The binder, a nanobody, covered a surface of the DUF7716 domain-containing protein from Paracoccus siganidrum where loops rich in aspartate and glutamate lay beside a largely polar helix and a few aromatic side chains. All structures were modeled, and the effects on binding estimated from them have not been tested by experiment.

Target sequence: MMTLRKALDQFEDLTWSDAIFIDRRQPINMDTVCLIHDPDDVEDEKVDLPDVAIELGFDYLMDVQSLQSICLNMREQMPDAKVEDIFRAFLFYLKNDAFIVIQ

Starting nanobody sequence: QVQLQESGGGLVQAGGSLRLSCTYSGQDISGNPVGWFRQAPGKERETVATILLRYGFPQYADAVKGRFTISRDNAKDTVYLEMNSLKPEDTAVYYCASIEVSPGGRRTYNWGQGTQVTVSS

Residues were numbered sequentially along each chain, not by an antibody scheme. At the start, the binder's CDR3 lay against the target's acidic stretch from Asp38 to Asp48, while CDR2 reached target Trp16, the helix bearing Gln65 and Ser69, and the loop around Phe99. Each mutant was built on the best design so far, called the working design, and compared with it.

The first mutant carried R106S in CDR3, where the arginine had rested against target Val42 and Asp48. The substitution was predicted to be deleterious. No reliable binding arrangement emerged, but a short, neutral serine probably offered these acidic surroundings less than a long, positive side chain.

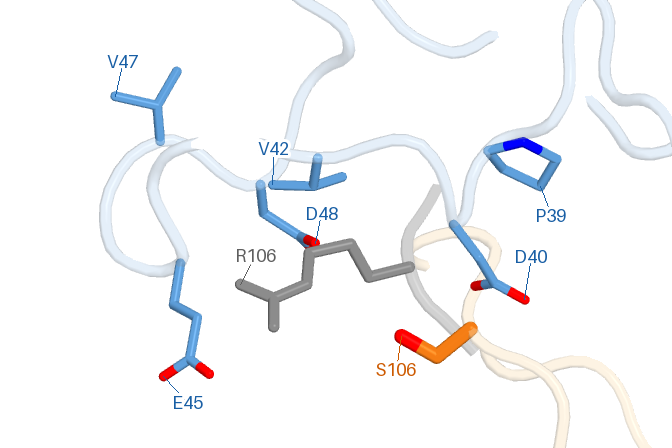
R106S near target Val42 and Asp48, with the old side chain in gray, the new one in orange and target residues in blue. Dashes in these pictures mark polar contacts in a single prediction; the text follows the consensus of the predictions, so the two can differ.

R107W replaced the neighboring arginine, which had formed salt bridges with target Asp38 and Asp40, touched Pro39 and hydrogen-bonded to the Ser17 backbone. The result was a predicted loss. The mutant's placement was uncertain; tryptophan, bulky and uncharged, presumably could not make up for the salt bridges.

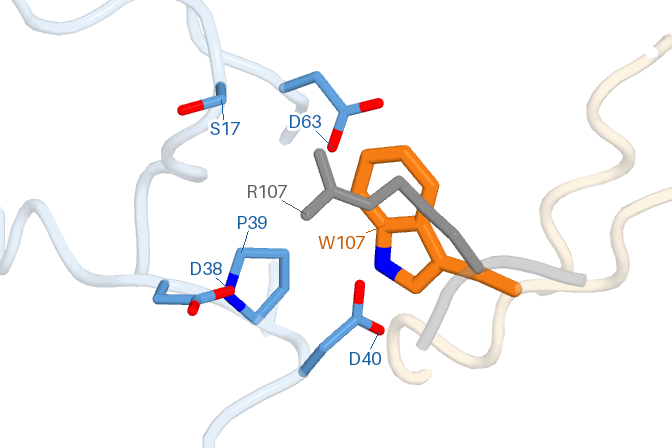
R107W overlaid on the earlier pose, with target Ser17, Asp38, Pro39 and Asp40.

In CDR2, F57I changed a phenylalanine that had lain against target Ser69, Asn73 and Phe99. It was predicted to be deleterious. The complex could not be modeled with confidence, though the shorter, branched isoleucine may have covered the helix less well than a flat ring.

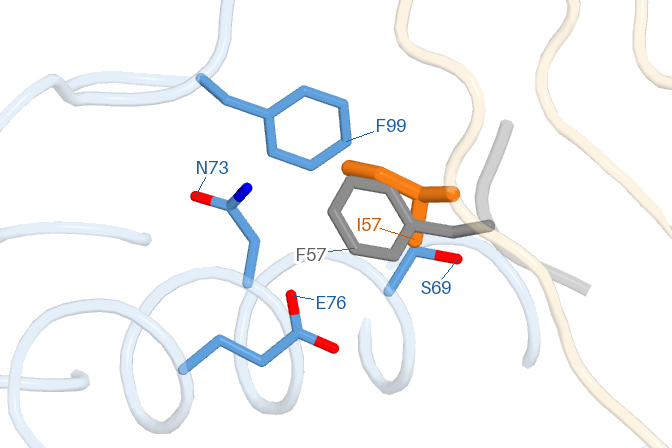
F57I beside target Ser69, Asn73 and Phe99.

The next mutant combined R106G and Y109I in CDR3. Binder Arg106 had contacted target Val42 and Asp48, whereas Tyr109 had only grazed target Asp40. The pair gave a predicted loss. Without a dependable model, neither substitution could be singled out, although removing the arginine's charge was again a plausible cost.

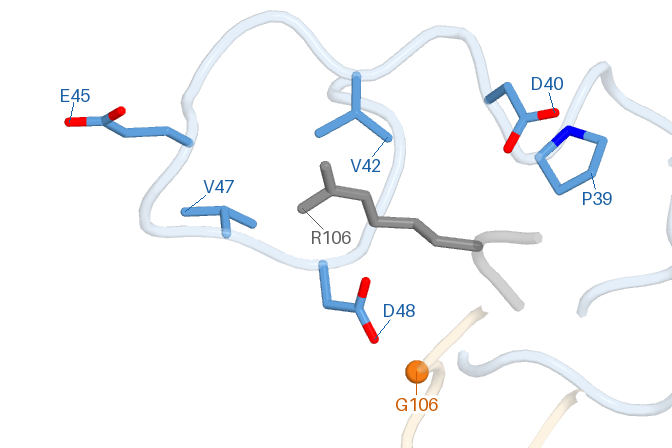
R106G overlaid on the earlier pose, with target Asp40, Val42 and Asp48.

V101T and G104R also came together in CDR3. The valine had leaned on target Tyr60, and the glycine backbone had hydrogen-bonded to target Asp48. This mutant was predicted to be beneficial and became the working design. Arg104 lay against target Asp48 and formed a salt bridge with Asp59, while Thr101 only brushed target Tyr60 and Asp63. Binder Arg106 gained a salt bridge to target Asp40, and binder Ser102 lost its hydrogen bond to Asp48. Added positive charge facing an acidic surface was the likeliest explanation, but the substitutions were never tested apart.

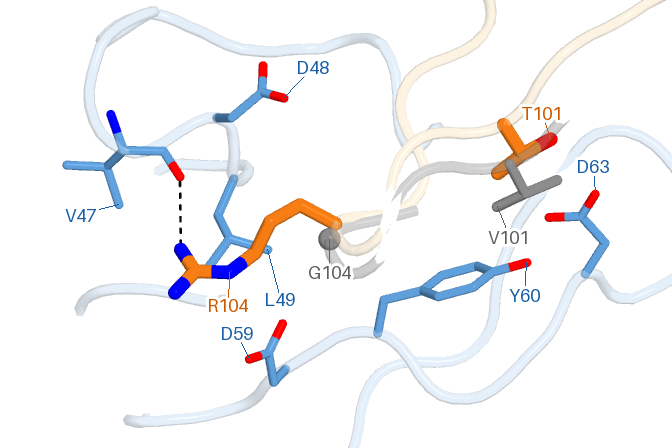
G104R and V101T with target Asp48, Asp59, Tyr60 and Asp63.

On this background, Y55M in CDR2 was paired with R107Q. Binder Tyr55 now only skimmed target Phe99, and Arg107 touched target Ser17 and hydrogen-bonded to its backbone. The outcome was a predicted loss. Met55 settled against target Ala98 and Phe99, and the Gln107 backbone bonded to target Asp40. Binder Phe57 picked up target Asn73, Glu76 and Phe99, while binder Leu52 left target Gln65. The added contacts did not account for the result; the missing charge at 107 may have outweighed them.

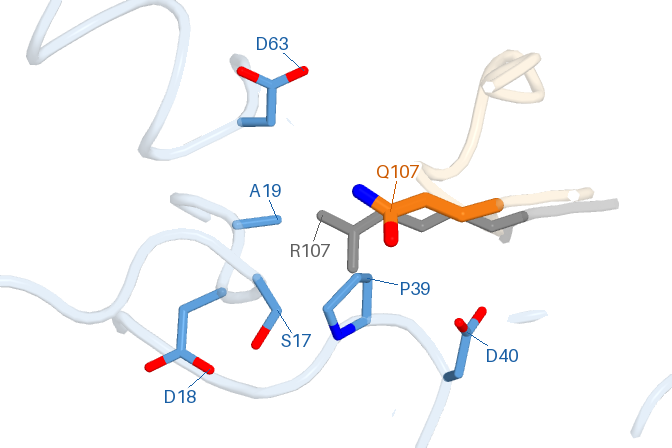
R107Q with target Ser17, Asp18, Asp40 and Asp63.

Another mutant joined T50V in CDR2 to R106K. Thr50 had touched target Trp16, and Arg106 had formed salt bridges with target Asp40, Glu45 and Asp48. The combination was predicted to be neutral and was not kept. Val50 still met Trp16, and Lys106 retained the Asp40 bridge and hydrogen-bonded to the backbone of target Pro39. Preserving size at 50 and charge at 106 probably made the changes tolerable.

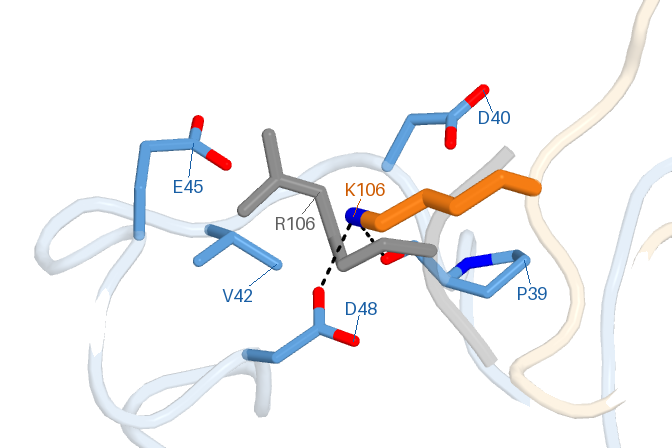
R106K with target Pro39, Asp40, Glu45 and Asp48.

G105E and R107F altered a CDR3 glycine in faint contact with target Pro39, Asp40 and Tyr60, and the arginine bonded to target Ser17. A large loss was predicted. No trustworthy complex was obtained, but adding a negative charge while removing a positive one was likely a poor match for the nearby aspartates.

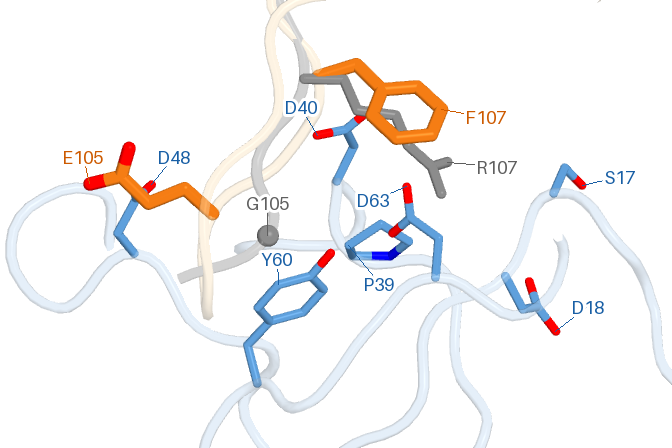
G105E and R107F overlaid on the earlier pose, with target Ser17, Pro39, Asp40 and Tyr60.

Y55T and R106I replaced the tyrosine at the edge of target Phe99 and the arginine bridging target Asp40, Glu45 and Asp48. Together they were predicted to be strongly deleterious. The binding geometry was unresolved. Isoleucine's inability to form salt bridges offered one reason, though Thr55 may have contributed.

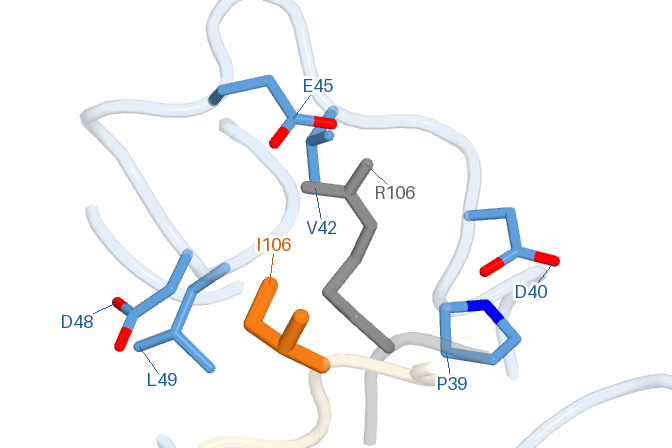
R106I among target Asp40, Glu45 and Asp48.

R106D, made alone, reversed the charge of that same salt-bridging arginine. It produced a predicted loss. Asp106 sat close to target Asp48, suggesting repulsion, and binder Arg104 no longer rested against that residue. A new hydrogen bond from binder Arg107 to the backbone of target Asp18 apparently did not compensate.

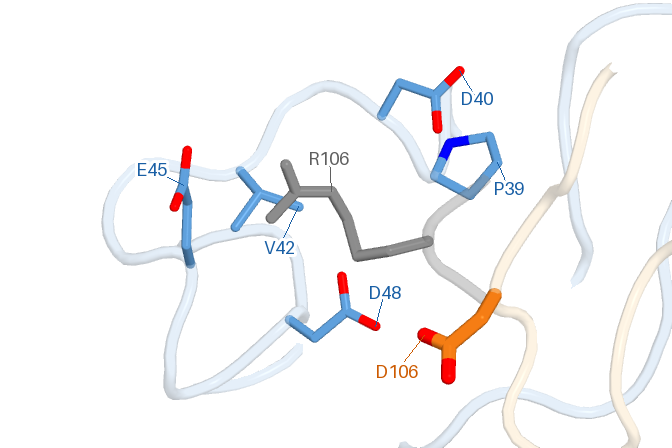
R106D with target Asp40, Val42, Glu45 and Asp48.

L52Y and G105Y put a tyrosine into each of CDR2 and CDR3. Leu52 had contacted target Gln65, and Gly105 had lightly touched target Pro39, Asp40 and Tyr60. The predicted loss was large. There were no reliable contacts to interpret, although either ring might have crowded the interface.

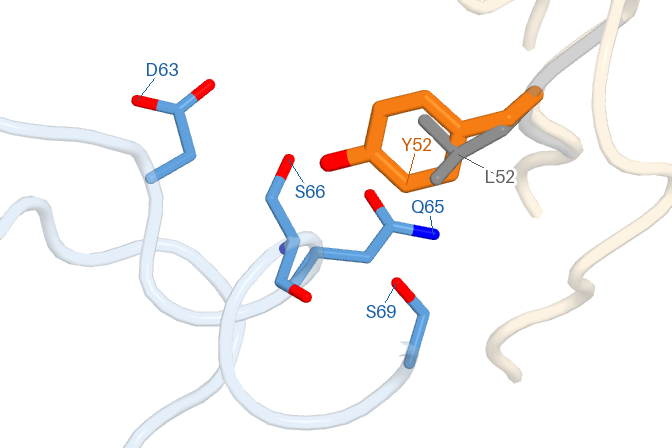
L52Y overlaid on the earlier pose, with target Asp63, Gln65, Ser66 and Ser69.

Y55N and P58A both fell in CDR2, where the tyrosine had grazed target Phe99 and the proline had made no consistent contact. The mutant was predicted to be beneficial, and both substitutions entered the working design. Asn55 hydrogen-bonded to target Ser69 and lay against Phe99, while Ala58 just reached target Gln65. The backbone of binder Phe57 gained a hydrogen bond to Gln65. Binder Arg107 took over from Arg106 in lying against target Asp40, and framework Thr47 lost contact with target Trp16. Asparagine may have suited the polar helix, or removing proline may have let the backbone adjust; their shares could not be separated.

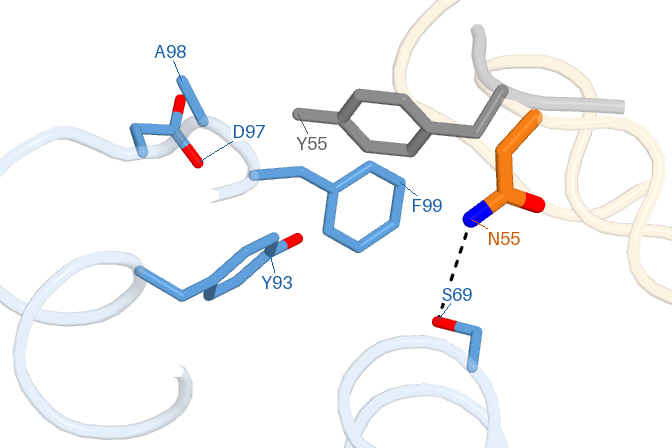
Y55N with target Ser69, Tyr93, Asp97 and Phe99.

T50R changed a threonine that had touched target Trp16 and hydrogen-bonded to Gln65 through both side chain and backbone. It brought a predicted gain and was carried forward. Arg50 kept those interactions, lay along Gln65 and added a hydrogen bond to the Trp16 backbone. The backbone of the binder's framework Tyr60 also bonded to Trp16. In CDR3, Arg106 reached the backbone of target Glu45, Arg104 left target Leu49, and Arg107 traded hydrogen bonds with target Ser17 and Asp40 for an Asp40 salt bridge. Arginine's reach and hydrogen-bond donors probably mattered at 50, where it formed no salt bridge itself.

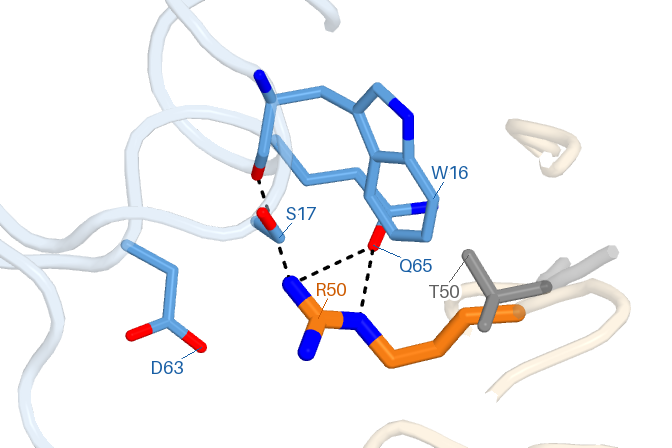
T50R with target Trp16, Ser17, Asp63 and Gln65.

F57L exchanged the ring that by then lay across target Gln65, Gln68, Ser69 and Leu72. It was predicted to be strongly deleterious. Leu57 kept the backbone bond to Gln65 and most of the helix contacts but fell short of Leu72, while binder Arg107 regained its bond to target Ser17. The broad aromatic face probably fitted the helix better, although such modest contact changes hardly explained the size of the effect.

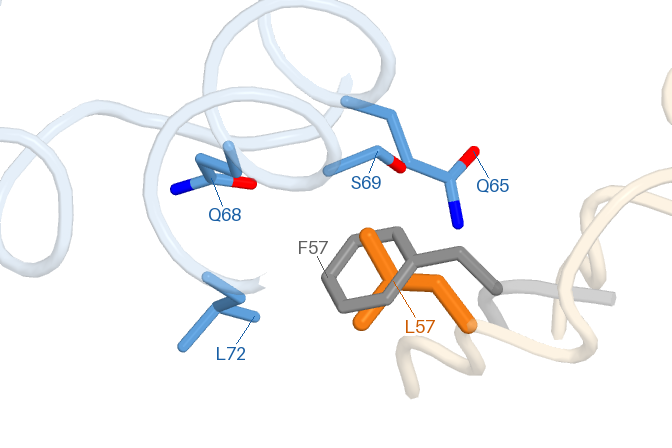
F57L against target Gln65, Gln68, Ser69 and Leu72.

N55S was then combined with F57L, changing both that ring and the asparagine that had engaged target Ser69 and Phe99. This gave a predicted loss, less severe than with F57L alone. Ser55 still touched Phe99 but lacked the Ser69 hydrogen bond. Binder Arg54 gained contact with Phe99, whereas Arg50 and Arg104 no longer lay against target Gln65 and Asp48, respectively. Leu57 did reach target Leu72 here, so that contact alone did not appear sufficient to rescue the mutant.

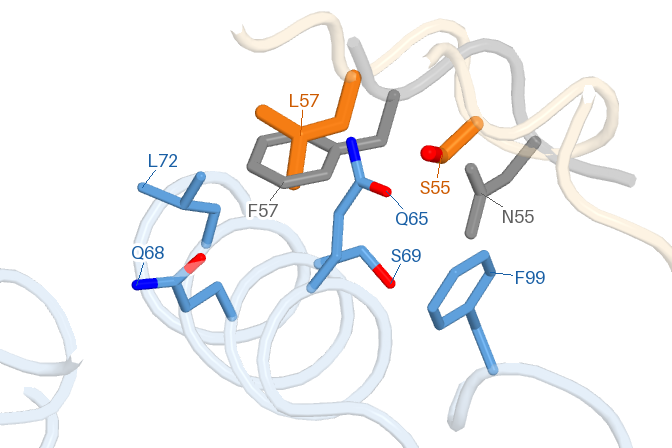
F57L and N55S with target Gln65, Ser69, Leu72 and Phe99.

R106D was made again on the updated working design, where the arginine formed a salt bridge with target Asp48 and hydrogen-bonded to the backbones of Glu45 and Val47. This time a large loss was predicted. Asp106 again sat near Asp48, and binder Arg104 again ceased to lie against it. Like-charge repulsion, together with the forfeited backbone bonds, was the probable cause.

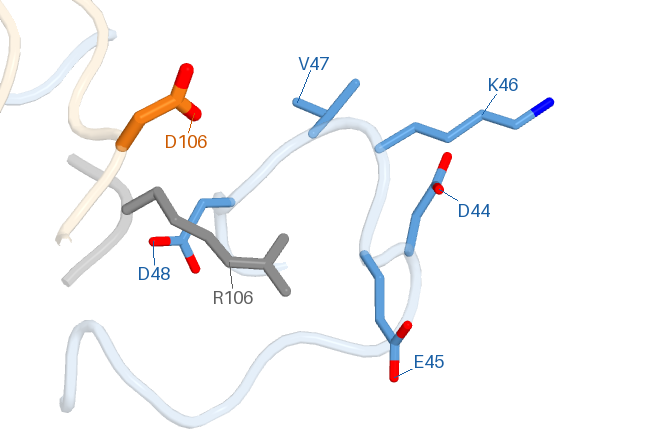
R106D beside the target loop from Asp44 to Asp48.

The best design overall carried T50R, Y55N, P58A, V101T and G104R. It showed a large predicted gain over the start, and its interface was modeled with confidence.

Final nanobody sequence: QVQLQESGGGLVQAGGSLRLSCTYSGQDISGNPVGWFRQAPGKERETVARILLRNGFAQYADAVKGRFTISRDNAKDTVYLEMNSLKPEDTAVYYCASIETSPRGRRTYNWGQGTQVTVSS

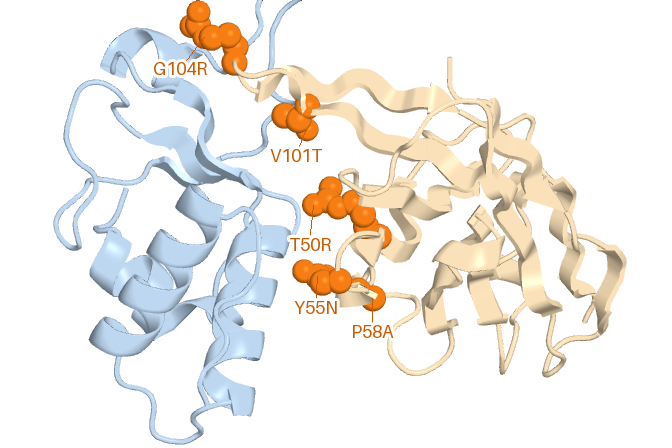
The whole final complex, with the target in pale blue, the binder in pale orange and side chains differing from the start as orange spheres.

Against the target's acidic surface, the predictions favored a positively charged CDR3: Arg104 paired with target Asp59, Arg106 with Asp48, and Arg107 with Asp40 and Asp63. Binder Thr101 and Tyr109 flanked them, meeting target Tyr60 and Asp40. Lysine appeared tolerable at 106, but every mutant that removed the positive charge at 106 or 107 was predicted to be deleterious.

In CDR2, the predictions favored a long hydrogen-bond donor at 50 for target Trp16 and Gln65, and phenylalanine at 57 across the helix. They also favored asparagine at 55, bonded to target Ser69, in combination with alanine at 58. Binder Leu52 and Gln59 added helix contacts, and Arg54 paired with target Asp97. The models argued against an acidic residue at 106 and aliphatic replacements for Phe57 and, on the weaker evidence of paired substitutions, against acidic or bulky residues at 105 and a large ring at 52.